Redesigning a minibinder against a bacterial HEAT repeat protein

The target is a HEAT repeat domain-containing protein from bacteria.

Target sequence: MIRYFCPSCWAEVSKTEKICPYCKESIEKWDEKSFVEKLISSLTHSERSIVYRACYILGERREKTAVELLIHLLNSTNDHFLKEEIVEALGKIGDERALPVLINELLNNPSFLVRGKAATALENFKGSKEVIEALKRAMGDCSRYVKESALKSLDKLRSR

Starting minibinder: MFELSEKLKKKLKKKFELNEKEIQFLVELILDGQGERTLERFKKIFGSEESEEVVSEIIEEIKQ

Predicted complex (target, then binder):
Amino acid sequence: MIRYFCPSCWAEVSKTEKICPYCKESIEKWDEKSFVEKLISSLTHSERSIVYRACYILGERREKTAVELLIHLLNSTNDHFLKEEIVEALGKIGDERALPVLINELLNNPSFLVRGKAATALENFKGSKEVIEALKRAMGDCSRYVKESALKSLDKLRSR
Amino acid sequence: MFELSEKLKKKLKKKFELNEKEIQFLVELILDGQGERTLERFKKIFGSEESEEVVSEIIEEIKQ
Repeated sequence: MIRYFCPSCWAEVSKTEKICPYCKESIEKWDEKSFVEKLISSLTHSERSIVYRACYILGERREKTAVELLIHLLNSTNDHFLKEEIVEALGKIGDERALPVLINELLNNPSFLVRGKAATALENFKGSKEVIEALKRAMGDCSRYVKESALKSLDKLRSR
Repeated sequence: MFELSEKLKKKLKKKFELNEKEIQFLVELILDGQGERTLERFKKIFGSEESEEVVSEIIEEIKQ
């Protein structure tokens, strides 16, 4: 099933919408290249909700071309909720370039919300020695949420 | 550093199995003006209607 998003605010809309019911901008005919380029450019938008939605859509689409920019944004932001969105998107994309930053977020981020998302994100990668070791170290986390997320990811990797 | 009442801390620990560090982190997010986002995450992790009540109680104690 194809999902449709307003290219101005990234709110989900129906295929038949010509005017976005949320931001009121006109919706132009869909063009795959323009769509992805607009998504990537939205990562620097001043409105947080638009940035979060863009991260989500890039992850759902598994857009590998966004990986380097997402890593850069993850390392430069102080917004813990944006970090969660980026970590989730990088996990869905599954590009190995993100492994070092995801492991760092799992082990060192002060937010248990981000650490838990990083544990979940790692389940989408190969169960390399590095990934398995990072998840095992996360079993010693002070947060029950992080420990449970790490255990769930370890169990998924072992079952493959 | 703002501290929640012991009554509310005990409620968070019992209902949501949160430790002191997690409680303090959530308080800091709400103090930073992130109350709606904090509620959204709380609902996703812990579920339901009691999340709304607890986050509202945290906000009320911060306002005092």

All structures and outcomes described here are model predictions, and none comes from an experiment.

Round 1 changes the binder's E17Q, and predicted affinity stays about the same. E17 sits in a loop, lying against target R144 and forming a salt bridge with it. Glutamine keeps that contact and offers a hydrogen bond instead, which suggests the negative charge adds little here. The starting design remains the baseline.

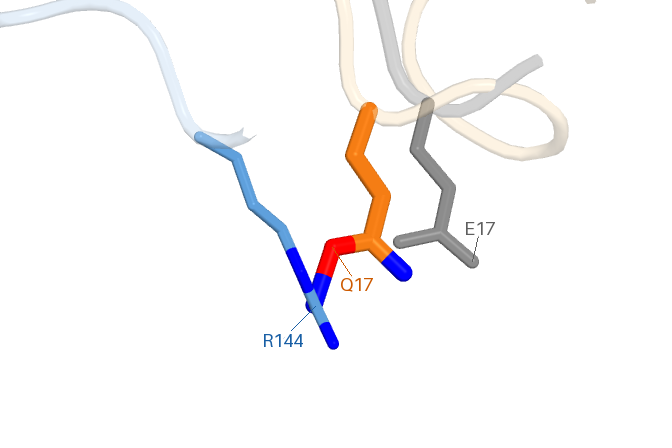
E17Q beside target R144, with the old side chain in gray, the new one in orange and target residues in blue. Only one of the repeated predictions is pictured each time, with dashes for its possible hydrogen bonds; some don't hold up in repeat predictions, and the text doesn't count them.

Round 2 combines E17G and Q34E, and the pair is expected to enhance affinity. Glycine gives up the salt bridge and only grazes target R144. In binder helix 3, E34 rests on target F81 as glutamine did and adds a salt bridge to target R48. The binder's R37 now lies near R48 too, so the new acid may help offset those positive charges. Neither change can take the credit alone, and both enter the baseline.

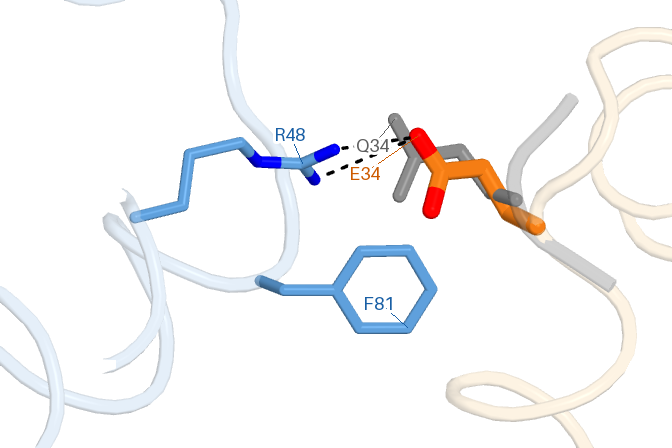
Q34E with target R48 and F81.

With F46Y in round 3, predicted affinity increases. F46, in binder helix 3, has no consistent contact with the target, whereas tyrosine just reaches target F112 and Y145. The added hydroxyl may extend the ring toward this aromatic patch, though such light contact is a thin explanation. Y46 is carried forward.

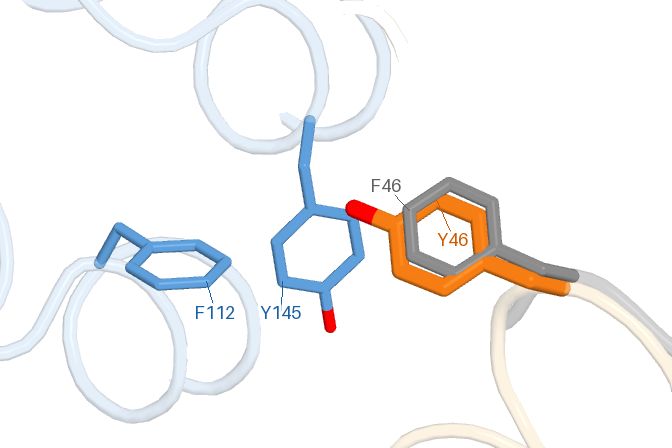
F46Y near target F112 and Y145.

Round 4 tries L18E, which is expected to reduce affinity. The binder's loop leucine lies against target F112. Glutamate keeps that contact and adds hydrogen bonds to target S143 and the backbone of target R144 and Y145. However, binder E22 loses its own bond to S143 and pairs with target R115 instead. The acids may be competing for one site, and a charge probably suits the F112 ring less than leucine does. L18 stays.

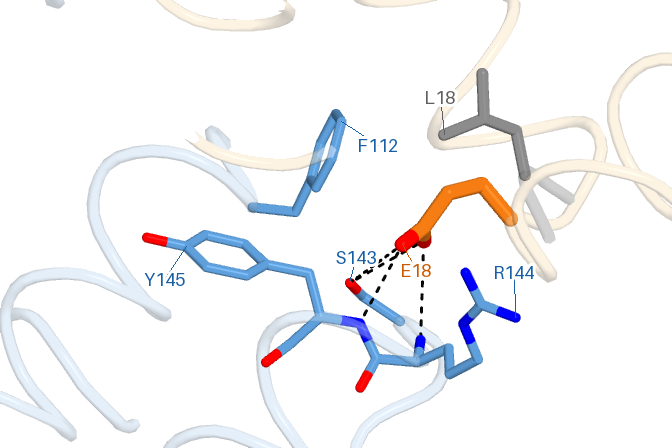
L18E among target F112, S143, R144 and Y145.

Round 5 pairs E22H with R37E, and predicted affinity decreases sharply. In the baseline, E22 in binder helix 2 touches target F112 and hydrogen bonds to target S143, while R37 in helix 3 lies against target R48, Y52 and F81. The variant has no reliable predicted binding mode, so its contacts cannot be read and neither change can be singled out. Both are dropped.

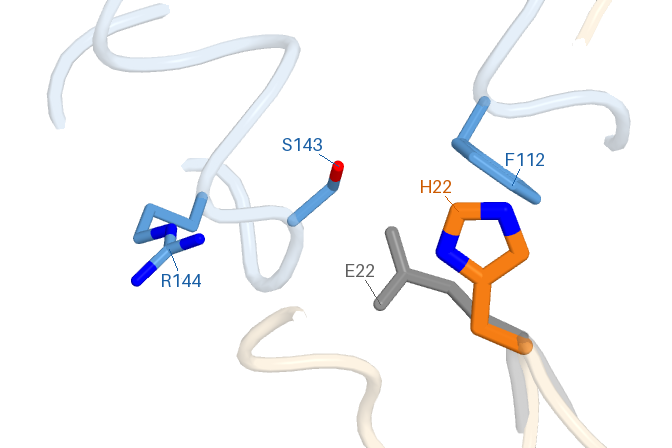
E22H near target F112, S143 and R144, with the variant laid onto the baseline's pose.

E22S, in round 6, is expected to reduce affinity. Serine still touches target F112 but no longer bonds to target S143, presumably because it is too short. The neighbors shift as well: binder N19 loses its bond to the backbone of target C142, binder F25 leaves F112, and the backbone bond to target R144 passes from binder F16 to K15. Glutamate seems to hold this whole stretch in position, and it stays.

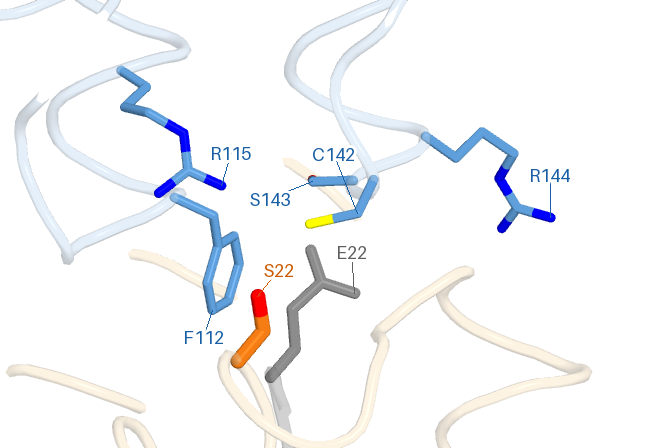
E22S with target F112, R115, C142, S143 and R144.

Round 7 makes the change N19D, and predicted affinity decreases. This binder loop asparagine hydrogen bonds to the backbone of target C142, which aspartate hardly touches. The side chains are nearly the same size, but only the amide can donate a hydrogen bond, so a likely reading is that the target offers a backbone carbonyl here. The baseline keeps N19.

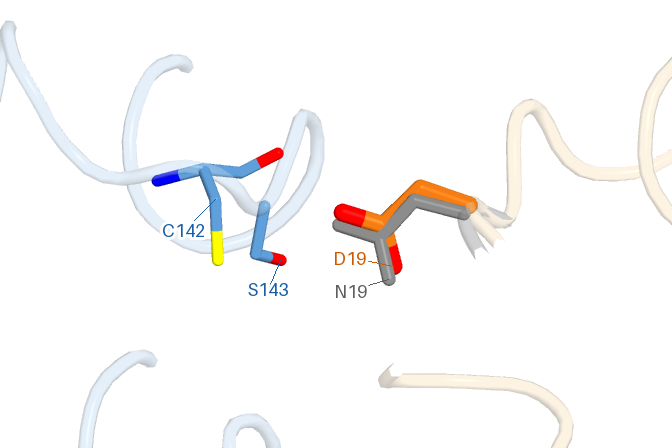
N19D next to target C142 and S143.

In round 8, L29Y is expected to reduce affinity greatly. L29, in binder helix 2, makes a hydrophobic contact with target F81, a ring that binder residues 34, 37 and 41 also lean on. With tyrosine, the complex cannot be predicted with confidence. A larger, rigid side chain may not fit this crowded spot, although there are no new contacts to confirm that. Leucine is retained.

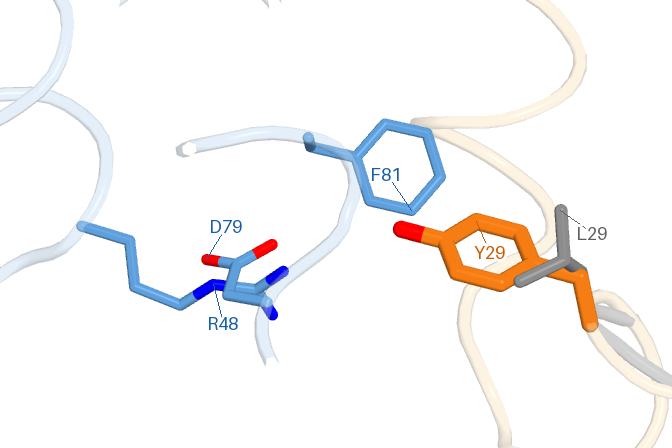
L29Y near target R48, D79 and F81, with the variant laid onto the baseline's pose.

Round 9 brings E34N and R37I together, leaving predicted affinity essentially unchanged. N34 trades the salt bridge with target R48 for a hydrogen bond and still touches target F81. I37 keeps the contacts with target Y52 and F81 while removing the positive charge beside R48. A lost attraction and a lost repulsion may cancel, but the pair does not separate those effects. The baseline keeps E34 and R37.

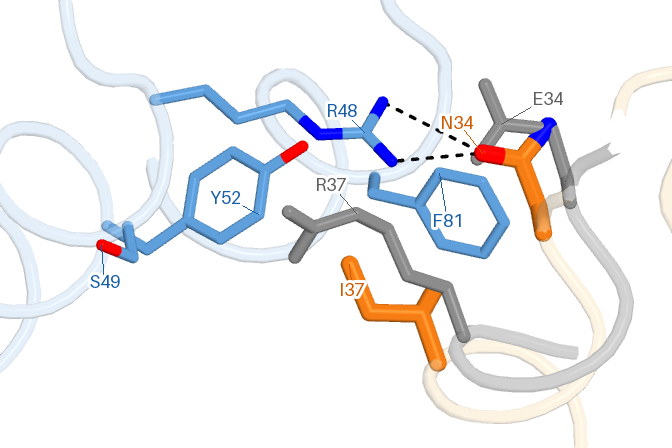
R37I and E34N with target R48, S49, Y52 and F81.

Predicted affinity decreases with G17D in round 10. Aspartate restores a salt bridge and close contact with target R144, which glycine only brushes, but the backbone hydrogen bond from binder F16 to R144 disappears. That bond may be worth more than the charge pair, and glycine's flexibility could be what lets the loop make it. G17 stays.

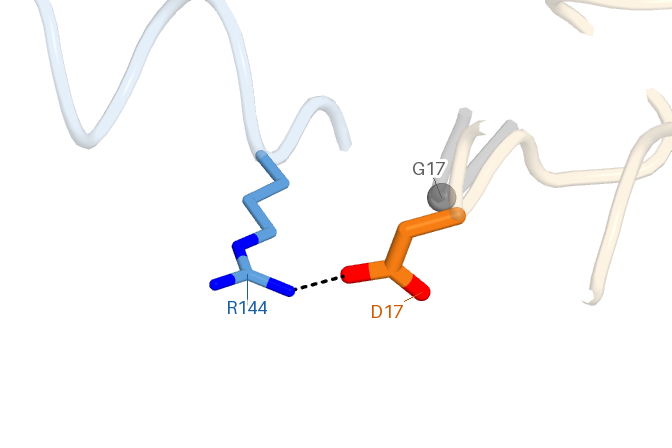
G17D beside target R144.

Round 11 combines F16W and F25G, which together are expected to reduce affinity substantially. F16, in binder helix 1, bonds to target R144 through its backbone, and F25, in helix 2, spreads across target H80, S111 and F112. No dependable complex is predicted for the variant. Glycine removes a broad contact surface and tends to destabilize helices, but the bulkier tryptophan could also contribute. Neither is kept.

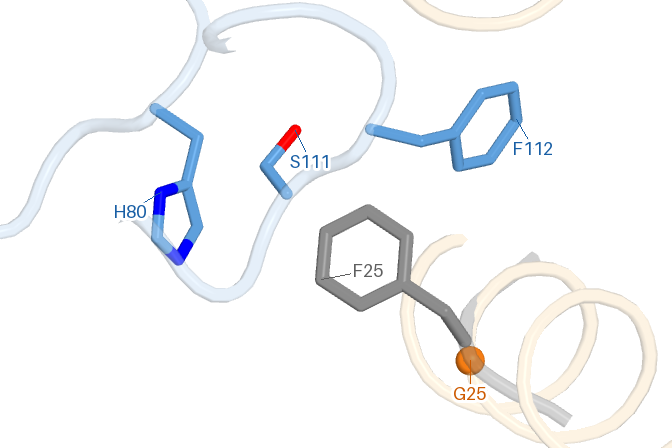
F25G near target H80, S111 and F112, with the variant laid onto the baseline's pose.

Round 12 tests G17A, and predicted affinity decreases. Alanine sits against target R144 more fully than glycine does, yet binder F16 again loses its backbone bond to that residue. Since a neutral methyl group has the same effect as aspartate, the likely issue is the backbone shape that glycine allows, rather than charge. The baseline is unchanged.

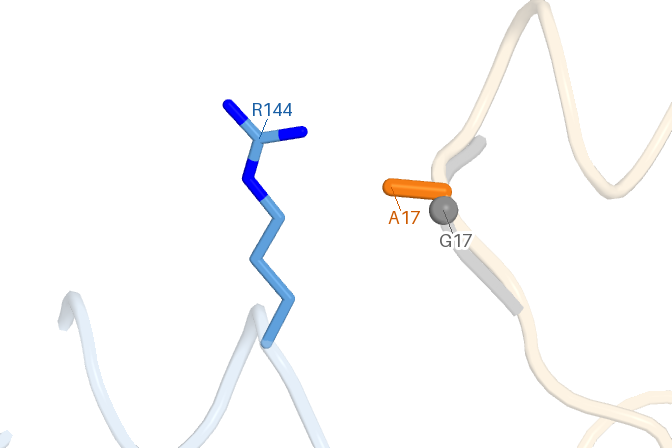
G17A beside target R144.

The charge reversal E34R, in round 13, is expected to reduce affinity markedly. Arginine still touches target F81 and finds a salt bridge with target D79, but it replaces the attraction to target R48 with a repulsion. Binder R37 is also no longer close to R48. The new pairing evidently does not make up for this, suggesting that R48 sets the charge preference at this position. E34 stays.

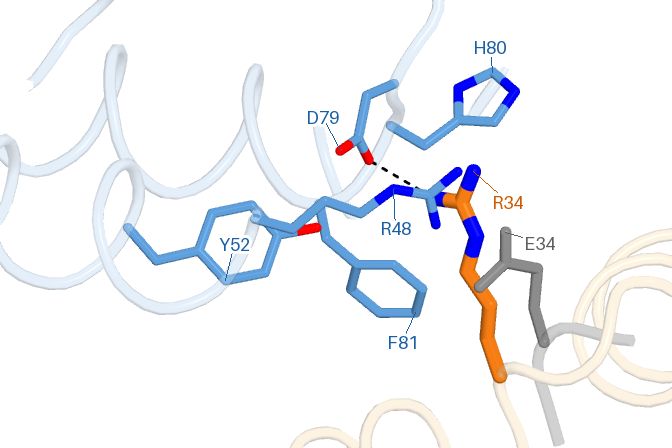
E34R among target R48, Y52, D79, H80 and F81.

Round 14 joins E22W with R41N, and predicted affinity decreases steeply. R41, in binder helix 3, normally forms salt bridges with target E84 and E85, lies against target F81 and bonds to its backbone. Asparagine lacks the reach and charge for that role, and tryptophan is a poor mimic of E22 at target S143. The model cannot place this variant reliably, and the loss cannot be divided between the changes. Both are discarded.

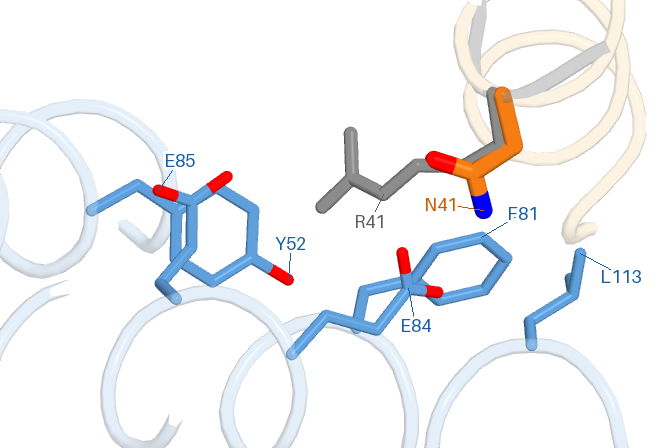
R41N near target Y52, F81, E84, E85 and L113, with the variant laid onto the baseline's pose.

For E34V in round 15, the expected reduction in affinity is large. The baseline glutamate pairs with target R48 and touches target F81, while the valine design yields no trustworthy pose. Valine can neither form a salt bridge nor accept a side-chain hydrogen bond as asparagine does, and its branched shape is less favorable in a helix. Either could matter, and the baseline keeps glutamate.

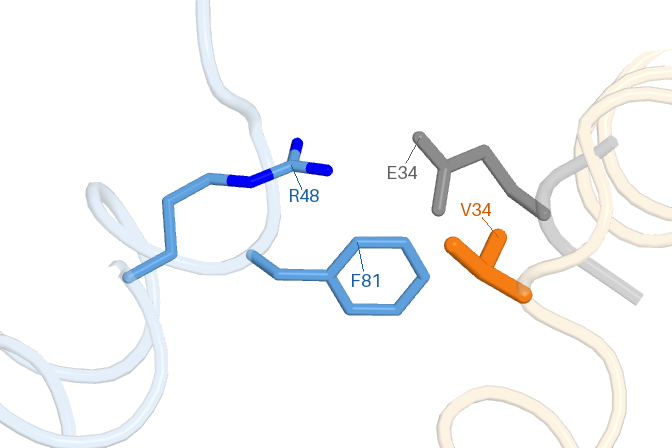
E34V with target R48 and F81.

Round 16 changes F16L, and predicted affinity increases. Leucine preserves the backbone hydrogen bond to target R144, and the only other difference at the interface is that binder L26 stops touching target F112. These contacts do not explain the gain, though leucine might settle better within the binder itself. L16 joins the baseline.

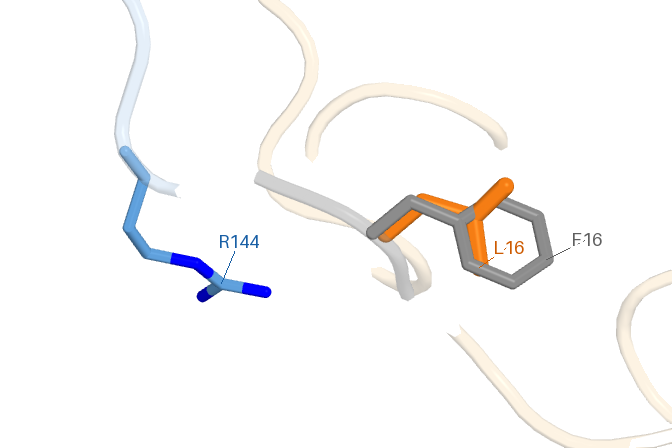
F16L near target R144.

In round 17, L18E and F25E together are expected to reduce affinity considerably. E18 leaves target F112 and bonds to target S143 and the backbone of target R144 and Y145, again at the expense of binder E22's bond to S143. E25 hydrogen bonds to target S111 and touches F112 but loses target H80. Farther off, binder R37 takes over the salt bridge to target E85 from R41. The new polar bonds seem a poor trade for hydrophobic cover around F112, though F25E is not tested alone. Neither change is kept.

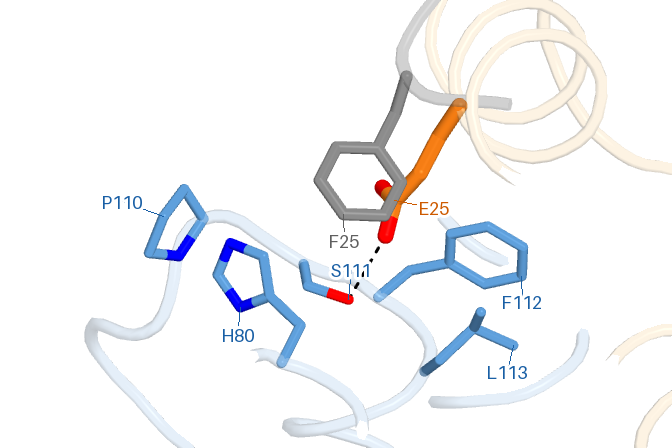
F25E with target H80, P110, S111, F112 and L113.

Round 18 tries Y46R, and predicted affinity decreases strongly. Where tyrosine lightly touches target F112 and Y145, arginine brings a positive charge close to target R144. Binder L18 and F42 both lose contact with F112, although L26 regains it. Repulsion probably unsettles the packing around that ring, which fits the better predictions for uncharged aromatics at this position. Y46 stays.

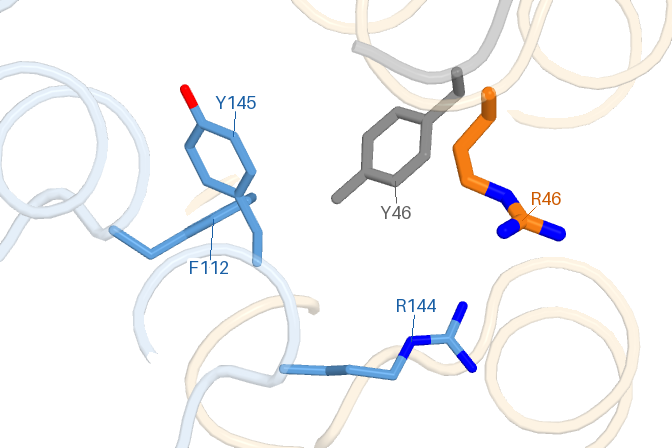
Y46R near target F112, R144 and Y145.

Round 19 combines E22S and L29Y, with a large decrease in predicted affinity. The changes replace the binder's hydrogen-bonding partner for target S143 and its leucine on target F81, and no convincing complex emerges. Each is unfavorable alone, and L29Y by itself already leaves the pose uncertain, so there is no sign that one compensates for the other. The baseline stands.

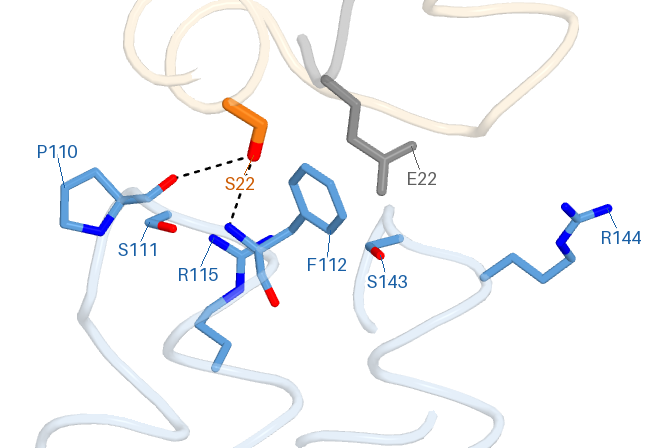
E22S with target P110, S111, F112, R115, S143 and R144.

The best design overall is the one from round 16, carrying F16L, E17G, Q34E and F46Y. Its interface is confidently modelled, and its predicted affinity is far higher than that of the starting design.

Final sequence: MFELSEKLKKKLKKKLGLNEKEIQFLVELILDGEGERTLERFKKIYGSEESEEVVSEIIEEIKQ

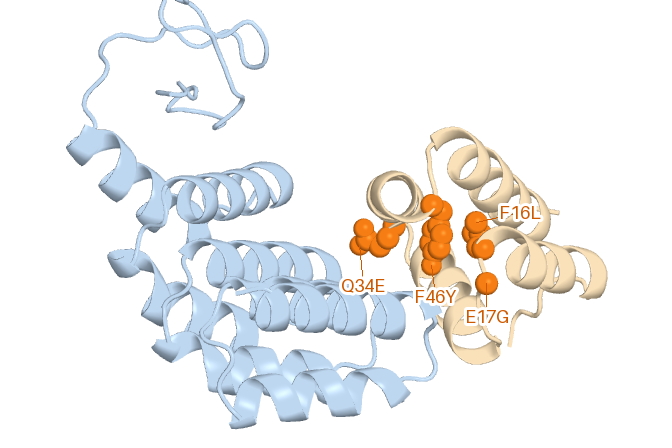
The final complex, with the target in pale blue, the binder in pale orange and the side chains that differ from the start as orange spheres.

For this target, the predictions favor hydrophobic cover on two exposed rings, F112 and F81. The binder meets F112 with L18, F25 and F42, and does best with tyrosine at 46 near target Y145, which binder I45 also touches. At F81, leucine is strongly preferred to tyrosine at binder position 29.

The favored polar contacts are specific. Along target residues 142 to 144, they are an amide at binder 19 for the C142 backbone, glutamate at 22 for S143, and a backbone bond from 16 to R144, best served by leucine at 16 and glycine at 17. Target R48 favors glutamate at binder 34, with asparagine comparable when paired with isoleucine at 37. Binder R41 complements target E84 and E85, although its contribution is never isolated.

The predictions argue against arginine at binder 34 or 46, where it faces a target arginine, as well as valine at 34, serine at 22, aspartate at 19 and acids in place of the hydrophobic residues around F112. An added salt bridge or hydrogen bond is not enough reason to keep a change, so check which existing contacts it displaces.